Target, HK97 gp10 family phage protein from a Candidatus Melainabacteria bacterium (possibly one domain of a longer chain): MTDDFEQALAFETLAASLKMDQKAAADMVEQLARMLNSCLPDSVEIKRGGNIFSKEKPVEQMTIKFDDSHYQIVKVSNGRYSAKHLKMVRGVALKTTEMPFDKCFNEIVENLAKMAENNAAARMALNKFVLG
Starting binder, a 68-residue minibinder: LERVIRELERAAREGGDPRRALRDLYIAAFHLRRRFRRGEISPETFSRLLPRLQRLEEFLMERIRREN

Predicted starting complex, target first:
Amino acid sequence: MTDDFEQALAFETLAASLKMDQKAAADMVEQLARMLNSCLPDSVEIKRGGNIFSKEKPVEQMTIKFDDSHYQIVKVSNGRYSAKHLKMVRGVALKTTEMPFDKCFNEIVENLAKMAENNAAARMALNKFVLG
Amino acid sequence: LERVIRELERAAREGGDPRRALRDLYIAAFHLRRRFRRGEISPETFSRLLPRLQRLEEFLMERIRREN
Repeated sequence: MTDDFEQALAFETLAASLKMDQKAAADMVEQLARMLNSCLPDSVEIKRGGNIFSKEKPVEQMTIKFDDSHYQIVKVSNGRYSAKHLKMVRGVALKTTEMPFDKCFNEIVENLAKMAENNAAARMALNKFVLG
Repeated sequence: LERVIRELERAAREGGDPRRALRDLYIAAFHLRRRFRRGEISPETFSRLLPRLQRLEEFLMERIRREN
């Protein structure tokens, strides 16, 4: 009796988790930004809002860069984010696709997990982000 | 999700590619934490399951280090 572990993991995990709590979205964006900026600064570009009197400078835009894919997350309003995937060839975005924030975030985690196969900094970032 | 974690532990014991197992572990850990934040997993359950993933991550990292 063959149990395809990878398919079972993906199916149950995706089915349970594709819907992200919008109230928690800002916290997860901030955590991801901090961890990537600390561990993979060359793979992230972050623009923060707020004025000089603000105690917090929230993430207004974040671009996460992988070899063939960039993901762009833009704050739309309090706790709401739009997301784009950019298909990259030789540093040029050939196609831009809007996608649900939950799907974008899941794809970012999967890309980091794949990168972590051969990259110690990516493993450290993921360890801090998900195992804390 | 506990079933997913048990399958991950079993696959790691079977000696598969530790880097792929680590990838799957991080994906599972992401979903465990997300469910906890949504209130779908009690703090008691989270406190029981998270250390299992942490121990498994240490085991897989040791195997990766030895292969280098």

The binder is three helices, and the middle one, helix 2, does most of the touching. In the starting model, F30 sits against the target's M28, F105, V109, F129 and V130, a greasy patch. Nearby, Y26 covers the target's L126 and L131, while R33 hydrogen-bonds to the backbone of V130. R19 does the same with the backbone of E117. Helix 3 adds Q54, bonded to the backbone of L131, and E57, bonded to N127. Helix 1 lies along the target's N-terminal stretch, with V4 on L9 and E12, and with E7 and L8 on F5.

Every structure here, and every verdict on binding, comes from computation and not from a lab measurement. Each mutant below is compared with the current lead, which at first is the starting binder.

The first mutant is H to Y at position 31, in helix 2. The old histidine packs against the target's T13. According to the structural model, H to Y at position 31 leaves binding to the target unaffected, so the current lead stays. The tyrosine reaches L18, M20 and M28 instead, but the whole pose shifts: V4 trades L9 for L14, and E7 and L8 both let go of F5. My guess is that the new aromatic contacts and the lost ones roughly cancel.

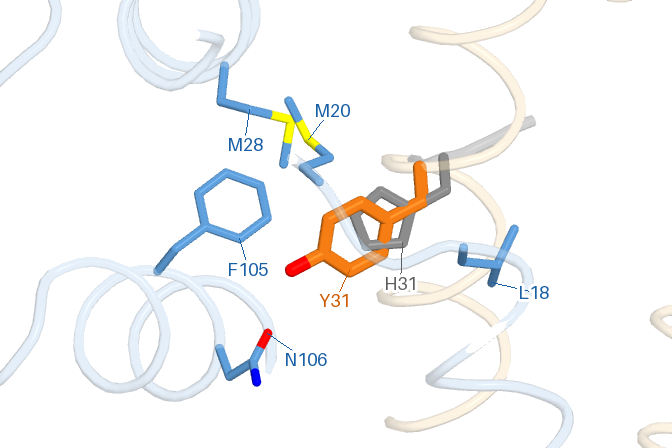
H to Y at position 31, with the old binder laid onto the new pose: old side chain gray, new one orange, and target residues L18, M20, M28, F105 and N106 blue. Throughout, dashed lines are the polar contacts of just the one model drawn; the text follows the consensus of the predictions, so the two can differ.

Next mutant: E to S at position 40, in a loop. The glutamate has no steady contact with the target. Re: E to S at position 40, the prediction is that this binder holds the target just like the current lead, which stays. Serine doesn't touch the target either. With nothing at the interface on either side of the swap, a flat result is what you'd expect.

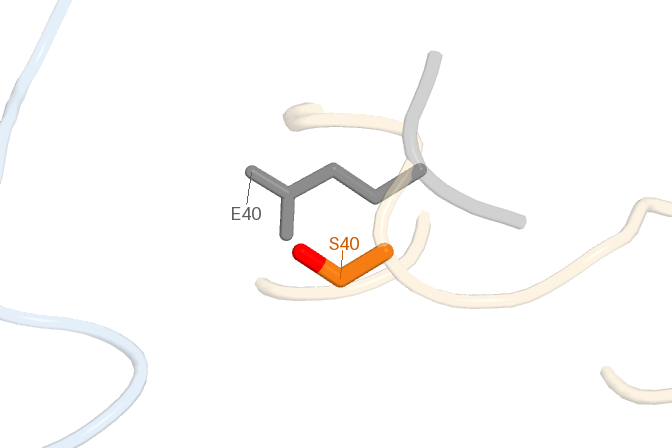
E to S at position 40, where no target residue is close enough to be drawn.

Now V to F at position 4, in helix 1. The valine packs on the target's L9 and E12. In the event of V to F at position 4, affinity for the target will probably stay put, and the current lead is unchanged. The model doesn't settle on a position for the phenylalanine, so there are no new contacts to read. The larger aromatic ring apparently finds no clear use here.

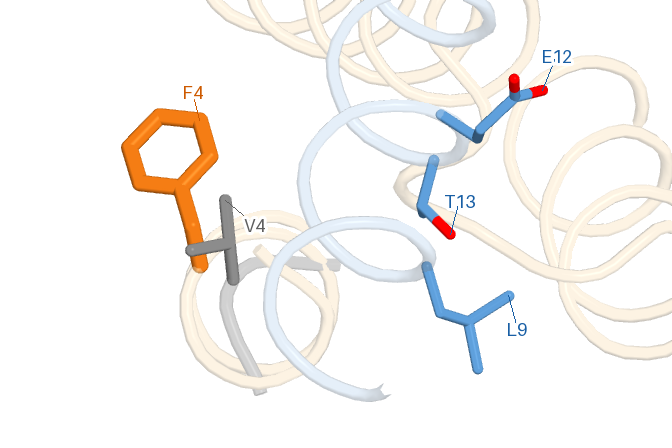
V to F at position 4, near target residues L9, E12 and T13.

Then I to M at position 27, in helix 2. The isoleucine packs on the target's E110. Predicted binding of this binder to the target, given I to M at position 27, stays level, so the current lead carries on. Methionine touches L9, V109 and E110. Around it things reshuffle: V4 moves from L9 to F5, E7 loses F5, and the hydrogen bond to the backbone of A16 passes from R34 to R38. One nonpolar side chain has replaced another, which probably explains why so little changes overall.

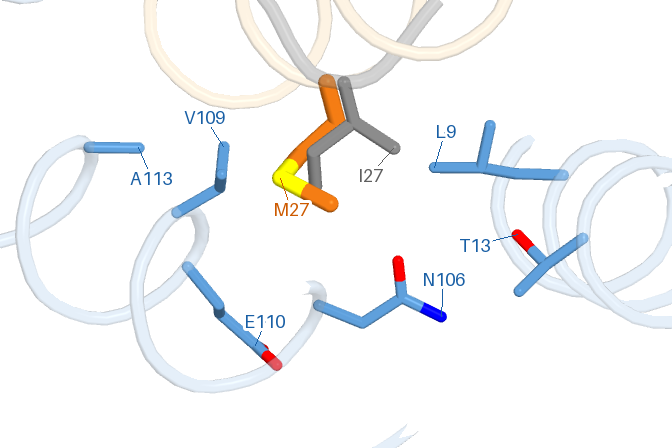
I to M at position 27, near target residues L9, T13, N106, V109, E110 and A113.

Position 22, also in helix 2, goes from L to Q. The leucine lies against the target's R123. After L to Q at position 22, the binder is predicted to hold on to the target about as tightly as the current lead does, and the lead stays. The glutamine's position is uncertain in the model. It is neutral and polar, so it may simply sit comfortably beside a charged arginine, though no contact confirms that.

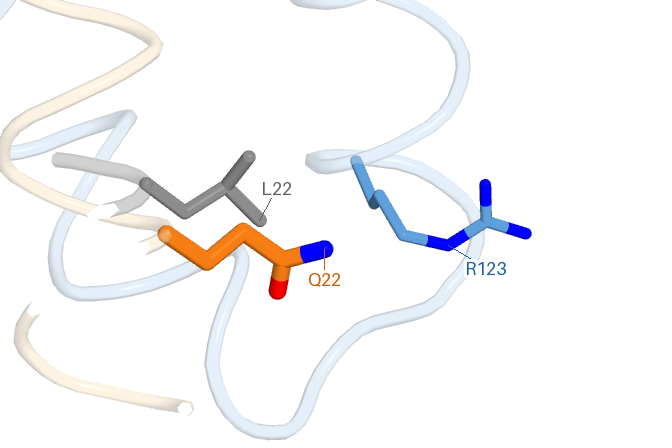
L to Q at position 22, near target residue R123.

Next mutant: R to F at position 33, helix 2. This arginine packs on the target's V130 and hydrogen-bonds to its backbone. Judged against the current lead, the R to F variant's predicted hold on the target is looser, and the mutation is dropped. The phenylalanine has no dependable placement. Its side chain can't form hydrogen bonds, so the loss of that backbone bond is the likely reason.

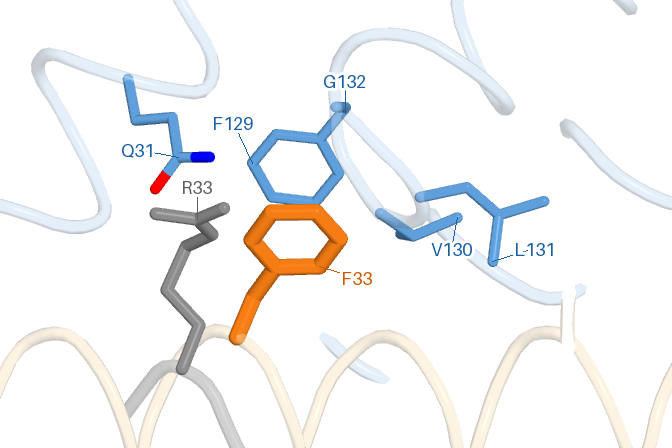
R to F at position 33, near target residues Q31, F129, V130, L131 and G132.

This mutant carries two mutations: R to T at position 34 in helix 2, and M to V at position 61 in helix 3. R34 hydrogen-bonds to the backbone of the target's A16 and packs on M20, while M61 packs on R123. According to the structural model, the pair increases binding to the target, and the double mutant becomes the current lead. That is odd on paper, because T34 only grazes M28 and V61 has no steady contact. E7 also loses F5, and I27 loses E110. The contacts don't explain the gain, and since the two mutations arrived together, neither can be credited alone.

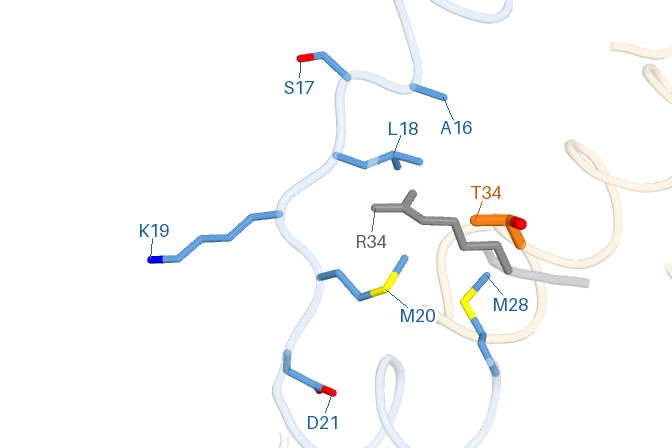
R to T at position 34, near target residues A16, S17, L18, K19, M20, D21 and M28.

Back to position 22, this time L to E. In the current lead the leucine still packs on the target's R123. Re: L to E at position 22, this binder is predicted to hold the target more loosely, and the lead stays as it was. You might hope for a salt bridge with R123, but the model gives the glutamate no reliable position and shows no such bridge. Neutral glutamine was tolerated here, so the negative charge itself may be the problem.

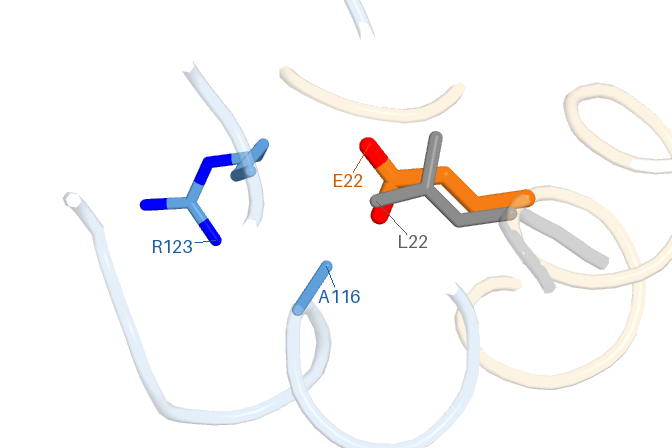
L to E at position 22, near target residues A116 and R123.

Position 4 again, now V to T. In the current lead the valine packs on the target's F5 and A8. In the event of V to T at position 4, affinity for the target will probably increase, and this becomes the current lead. Yet the threonine makes no steady contact with the target, so the model doesn't show where the gain comes from. At most, it hints that greasy contact at this spot isn't needed.

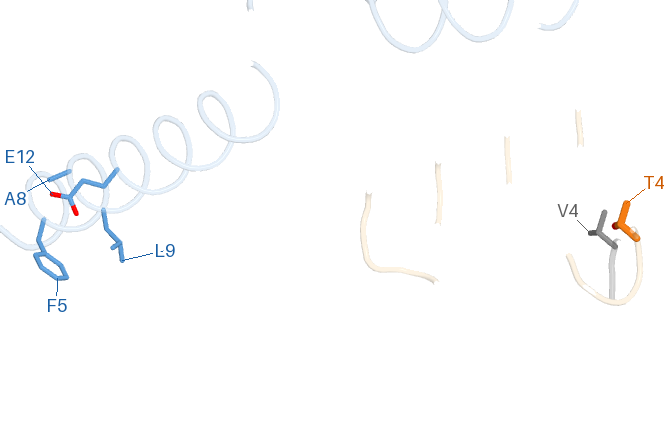
V to T at position 4, near target residues F5, A8, L9 and E12.

H to Y at position 31 gets a second run, on the new lead. Here the histidine has no steady target contact. Predicted binding of this binder to the target, given H to Y at position 31, drops, so the current lead is kept. The tyrosine does hydrogen-bond to N106. Meanwhile R19 loses its bond to the backbone of E117, L22 loses R123 and R37 loses M28. One new bond probably doesn't pay for those three losses.

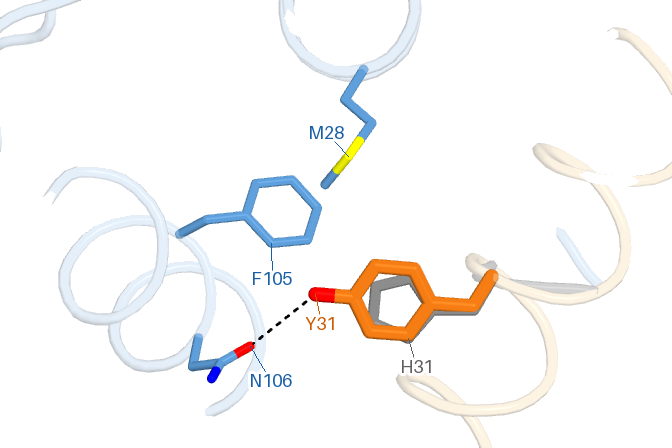
H to Y at position 31 in the later background, with the old binder laid onto the new pose, near target residues M28, F105 and N106.

Position 22 once more: L to W. The leucine is on the target's R123, as before. After L to W at position 22, the binder is predicted to hold on to the target much more loosely than the current lead does, and the lead stands. The tryptophan itself touches more, namely A116, E117 and R123, and E57 gains a salt bridge with R123. But the pose shifts, Y26 gives up A116 and R123, and I27 gives up A113. The likely culprit is bulk: the big ring seems to push its neighbors out of place.

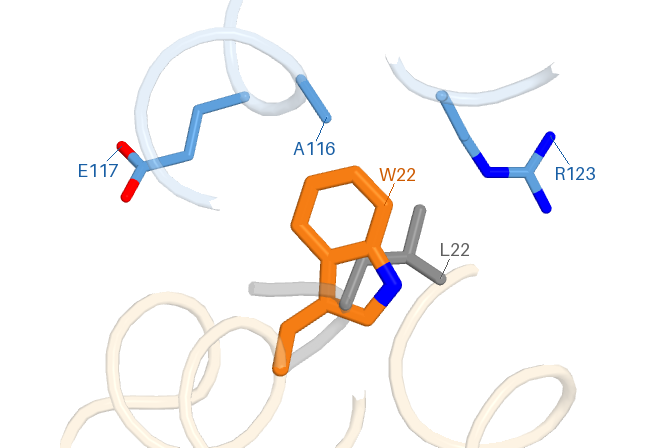
L to W at position 22, near target residues A116, E117 and R123.

Next mutant: F to Y at position 30, the center of helix 2's greasy contact. The phenylalanine packs on the target's F105, N106, V109, F129 and V130. Judged against the current lead, the F to Y variant's predicted hold on the target is firmer, and it takes over as the lead. The tyrosine keeps all five packing contacts and adds a hydrogen bond to N106. An aromatic ring plus one well-placed polar group is a sensible explanation.

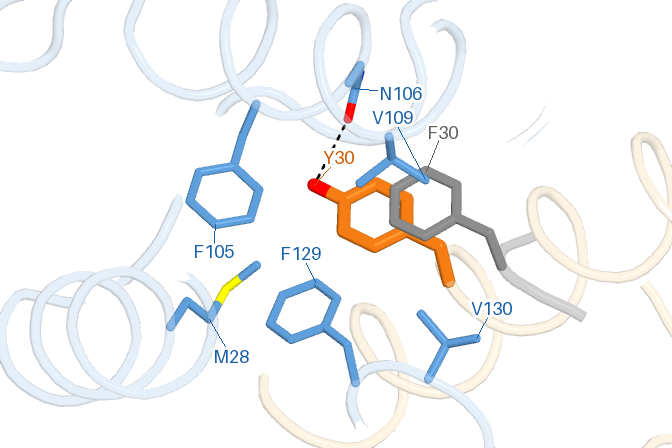
F to Y at position 30, near target residues M28, F105, N106, V109, F129 and V130.

Another double: L to Y at position 25 and R to M at position 38, both in helix 2. L25 only brushes the target's L131, whereas R38 forms a salt bridge with D102. According to the structural model, the pair sharply decreases binding to the target, and the current lead stays. Y25 still only brushes L131. M38 packs on D21, and the salt bridge is gone, since methionine has no charge. The pose also shifts, with Y26 and A29 losing L131 and Y30 losing V130. The lost bridge is a reasonable suspect, but the two mutations weren't separated.

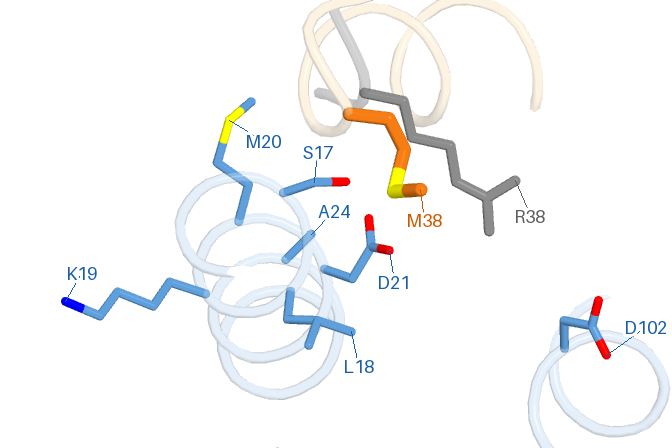
R to M at position 38, near target residues S17, L18, K19, M20, D21, A24 and D102.

D to F at position 24, helix 2, is next. The aspartate has no steady target contact. Re: D to F at position 24, this binder is predicted to hold the target more loosely, so the mutation isn't kept. The phenylalanine packs on F5, E6 and L9, T4 picks up A8 and L9, and L8 picks up F5. On the other side of the ledger, Y30 loses F129. Perhaps the new greasy contacts come at the expense of the better ones around Y30.

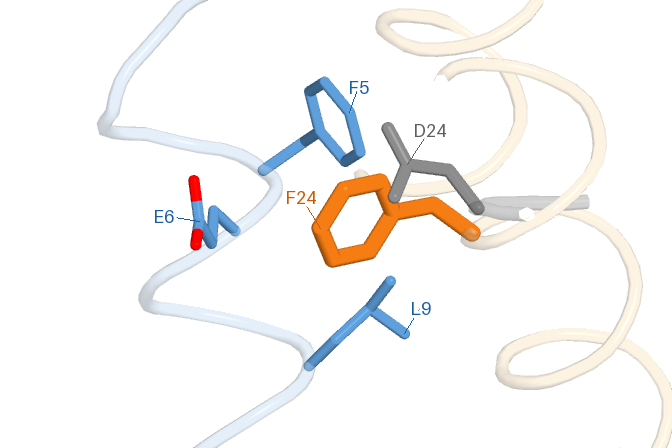
D to F at position 24, near target residues F5, E6 and L9.

Now E to I at position 7, helix 1. The glutamate makes no steady contact with the target in this lead. In the event of E to I at position 7, affinity for the target will probably fall a long way, and the lead is unchanged. The isoleucine packs on F5, and Y30 again loses F129. That single lost contact looks too small to account for so large a drop, so the cause stays open.

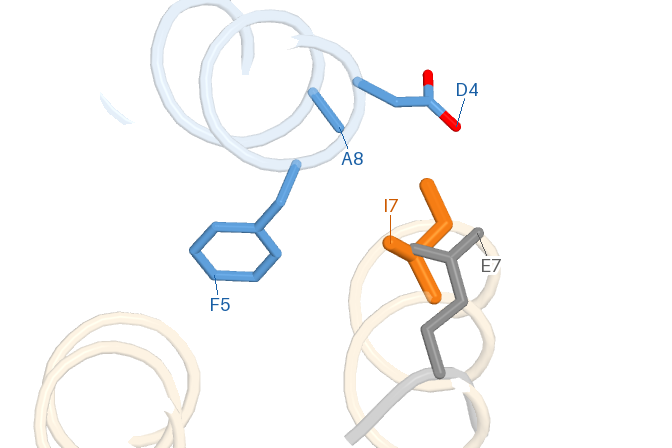
E to I at position 7, near target residues D4, F5 and A8.

Position 33 returns with R to E. The arginine still packs on the target's V130 and hydrogen-bonds to its backbone. Predicted binding of this binder to the target, given R to E at position 33, drops steeply, and the current lead stays. The glutamate has no trustworthy placement. Swapping positive for negative probably hurts because the arginine's bond goes to a backbone oxygen, which would repel a negative group.

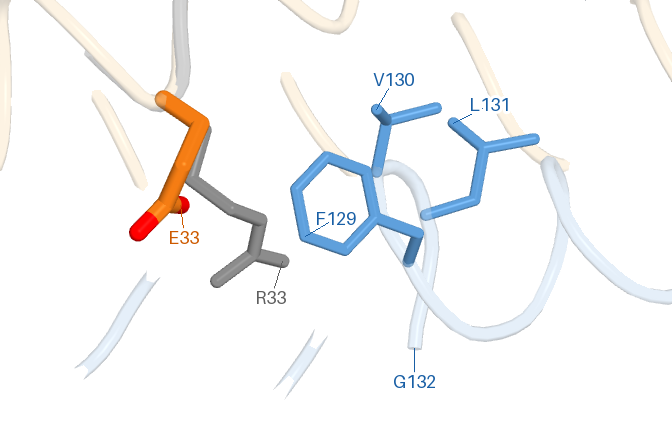
R to E at position 33, with the variant laid onto the earlier design's pose, near target residues F129, V130, L131 and G132.

Next mutant: L to M at position 1, in the loop ahead of helix 1. The leucine has no steady target contact. After L to M at position 1, the binder is predicted to hold on to the target more tightly than the current lead does, and it becomes the new lead. The methionine touches nothing on the target either, so the contacts offer no explanation.

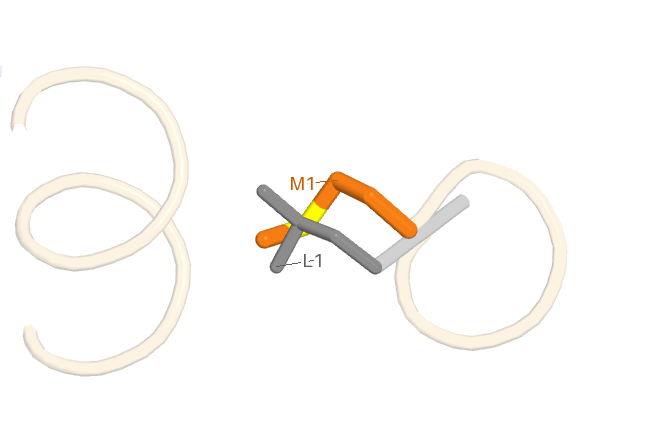
L to M at position 1, where no target residue is close enough to be drawn.

That mutant is the overall best, and its predicted binding is far better than the starting binder's. It carries L to M at 1, V to T at 4, F to Y at 30, R to T at 34 and M to V at 61.

Final binder: MERTIRELERAAREGGDPRRALRDLYIAAYHLRTRFRRGEISPETFSRLLPRLQRLEEFLVERIRREN

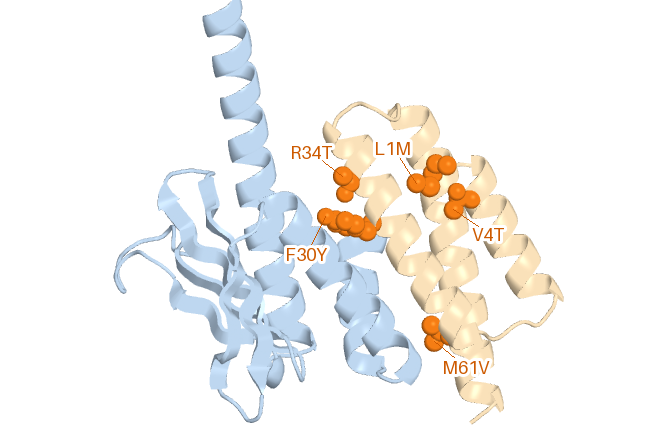
The whole final complex, with the target pale blue, the binder pale orange, and the side chains that differ from the start shown as orange spheres.

So what does this target want? The predictions favor a helix 2 that carries most of the interface. Position 30 wants an aromatic ring that can also hydrogen-bond: tyrosine fills the patch around V109, F129 and V130 and reaches N106. Position 33 wants arginine, since both phenylalanine and glutamate cost binding. Position 38 probably wants a positive charge facing D102, though that test came paired with a change at 25. Position 22 wants something modest and uncharged: leucine and glutamine do equally well, glutamate is worse and tryptophan far worse. Position 27 accepts either isoleucine or methionine.

The final model also relies on some residues that were never varied: R19 and R23 at E117, Y26 across A116, R123, L126 and L131, and L50, Q54 and E57 on helix 3. I'd keep them, but that advice rests on contacts alone.

What to avoid is adding grease toward the target's N-terminal stretch. At positions 7 and 24 it gained contacts and lost predicted binding, and at position 4 threonine beat valine while phenylalanine brought no gain. More contacts on one residue don't mean a better binder if the neighbors lose theirs. The gains from the 34 and 61 pair, and from position 1, are best treated as unexplained, not as rules.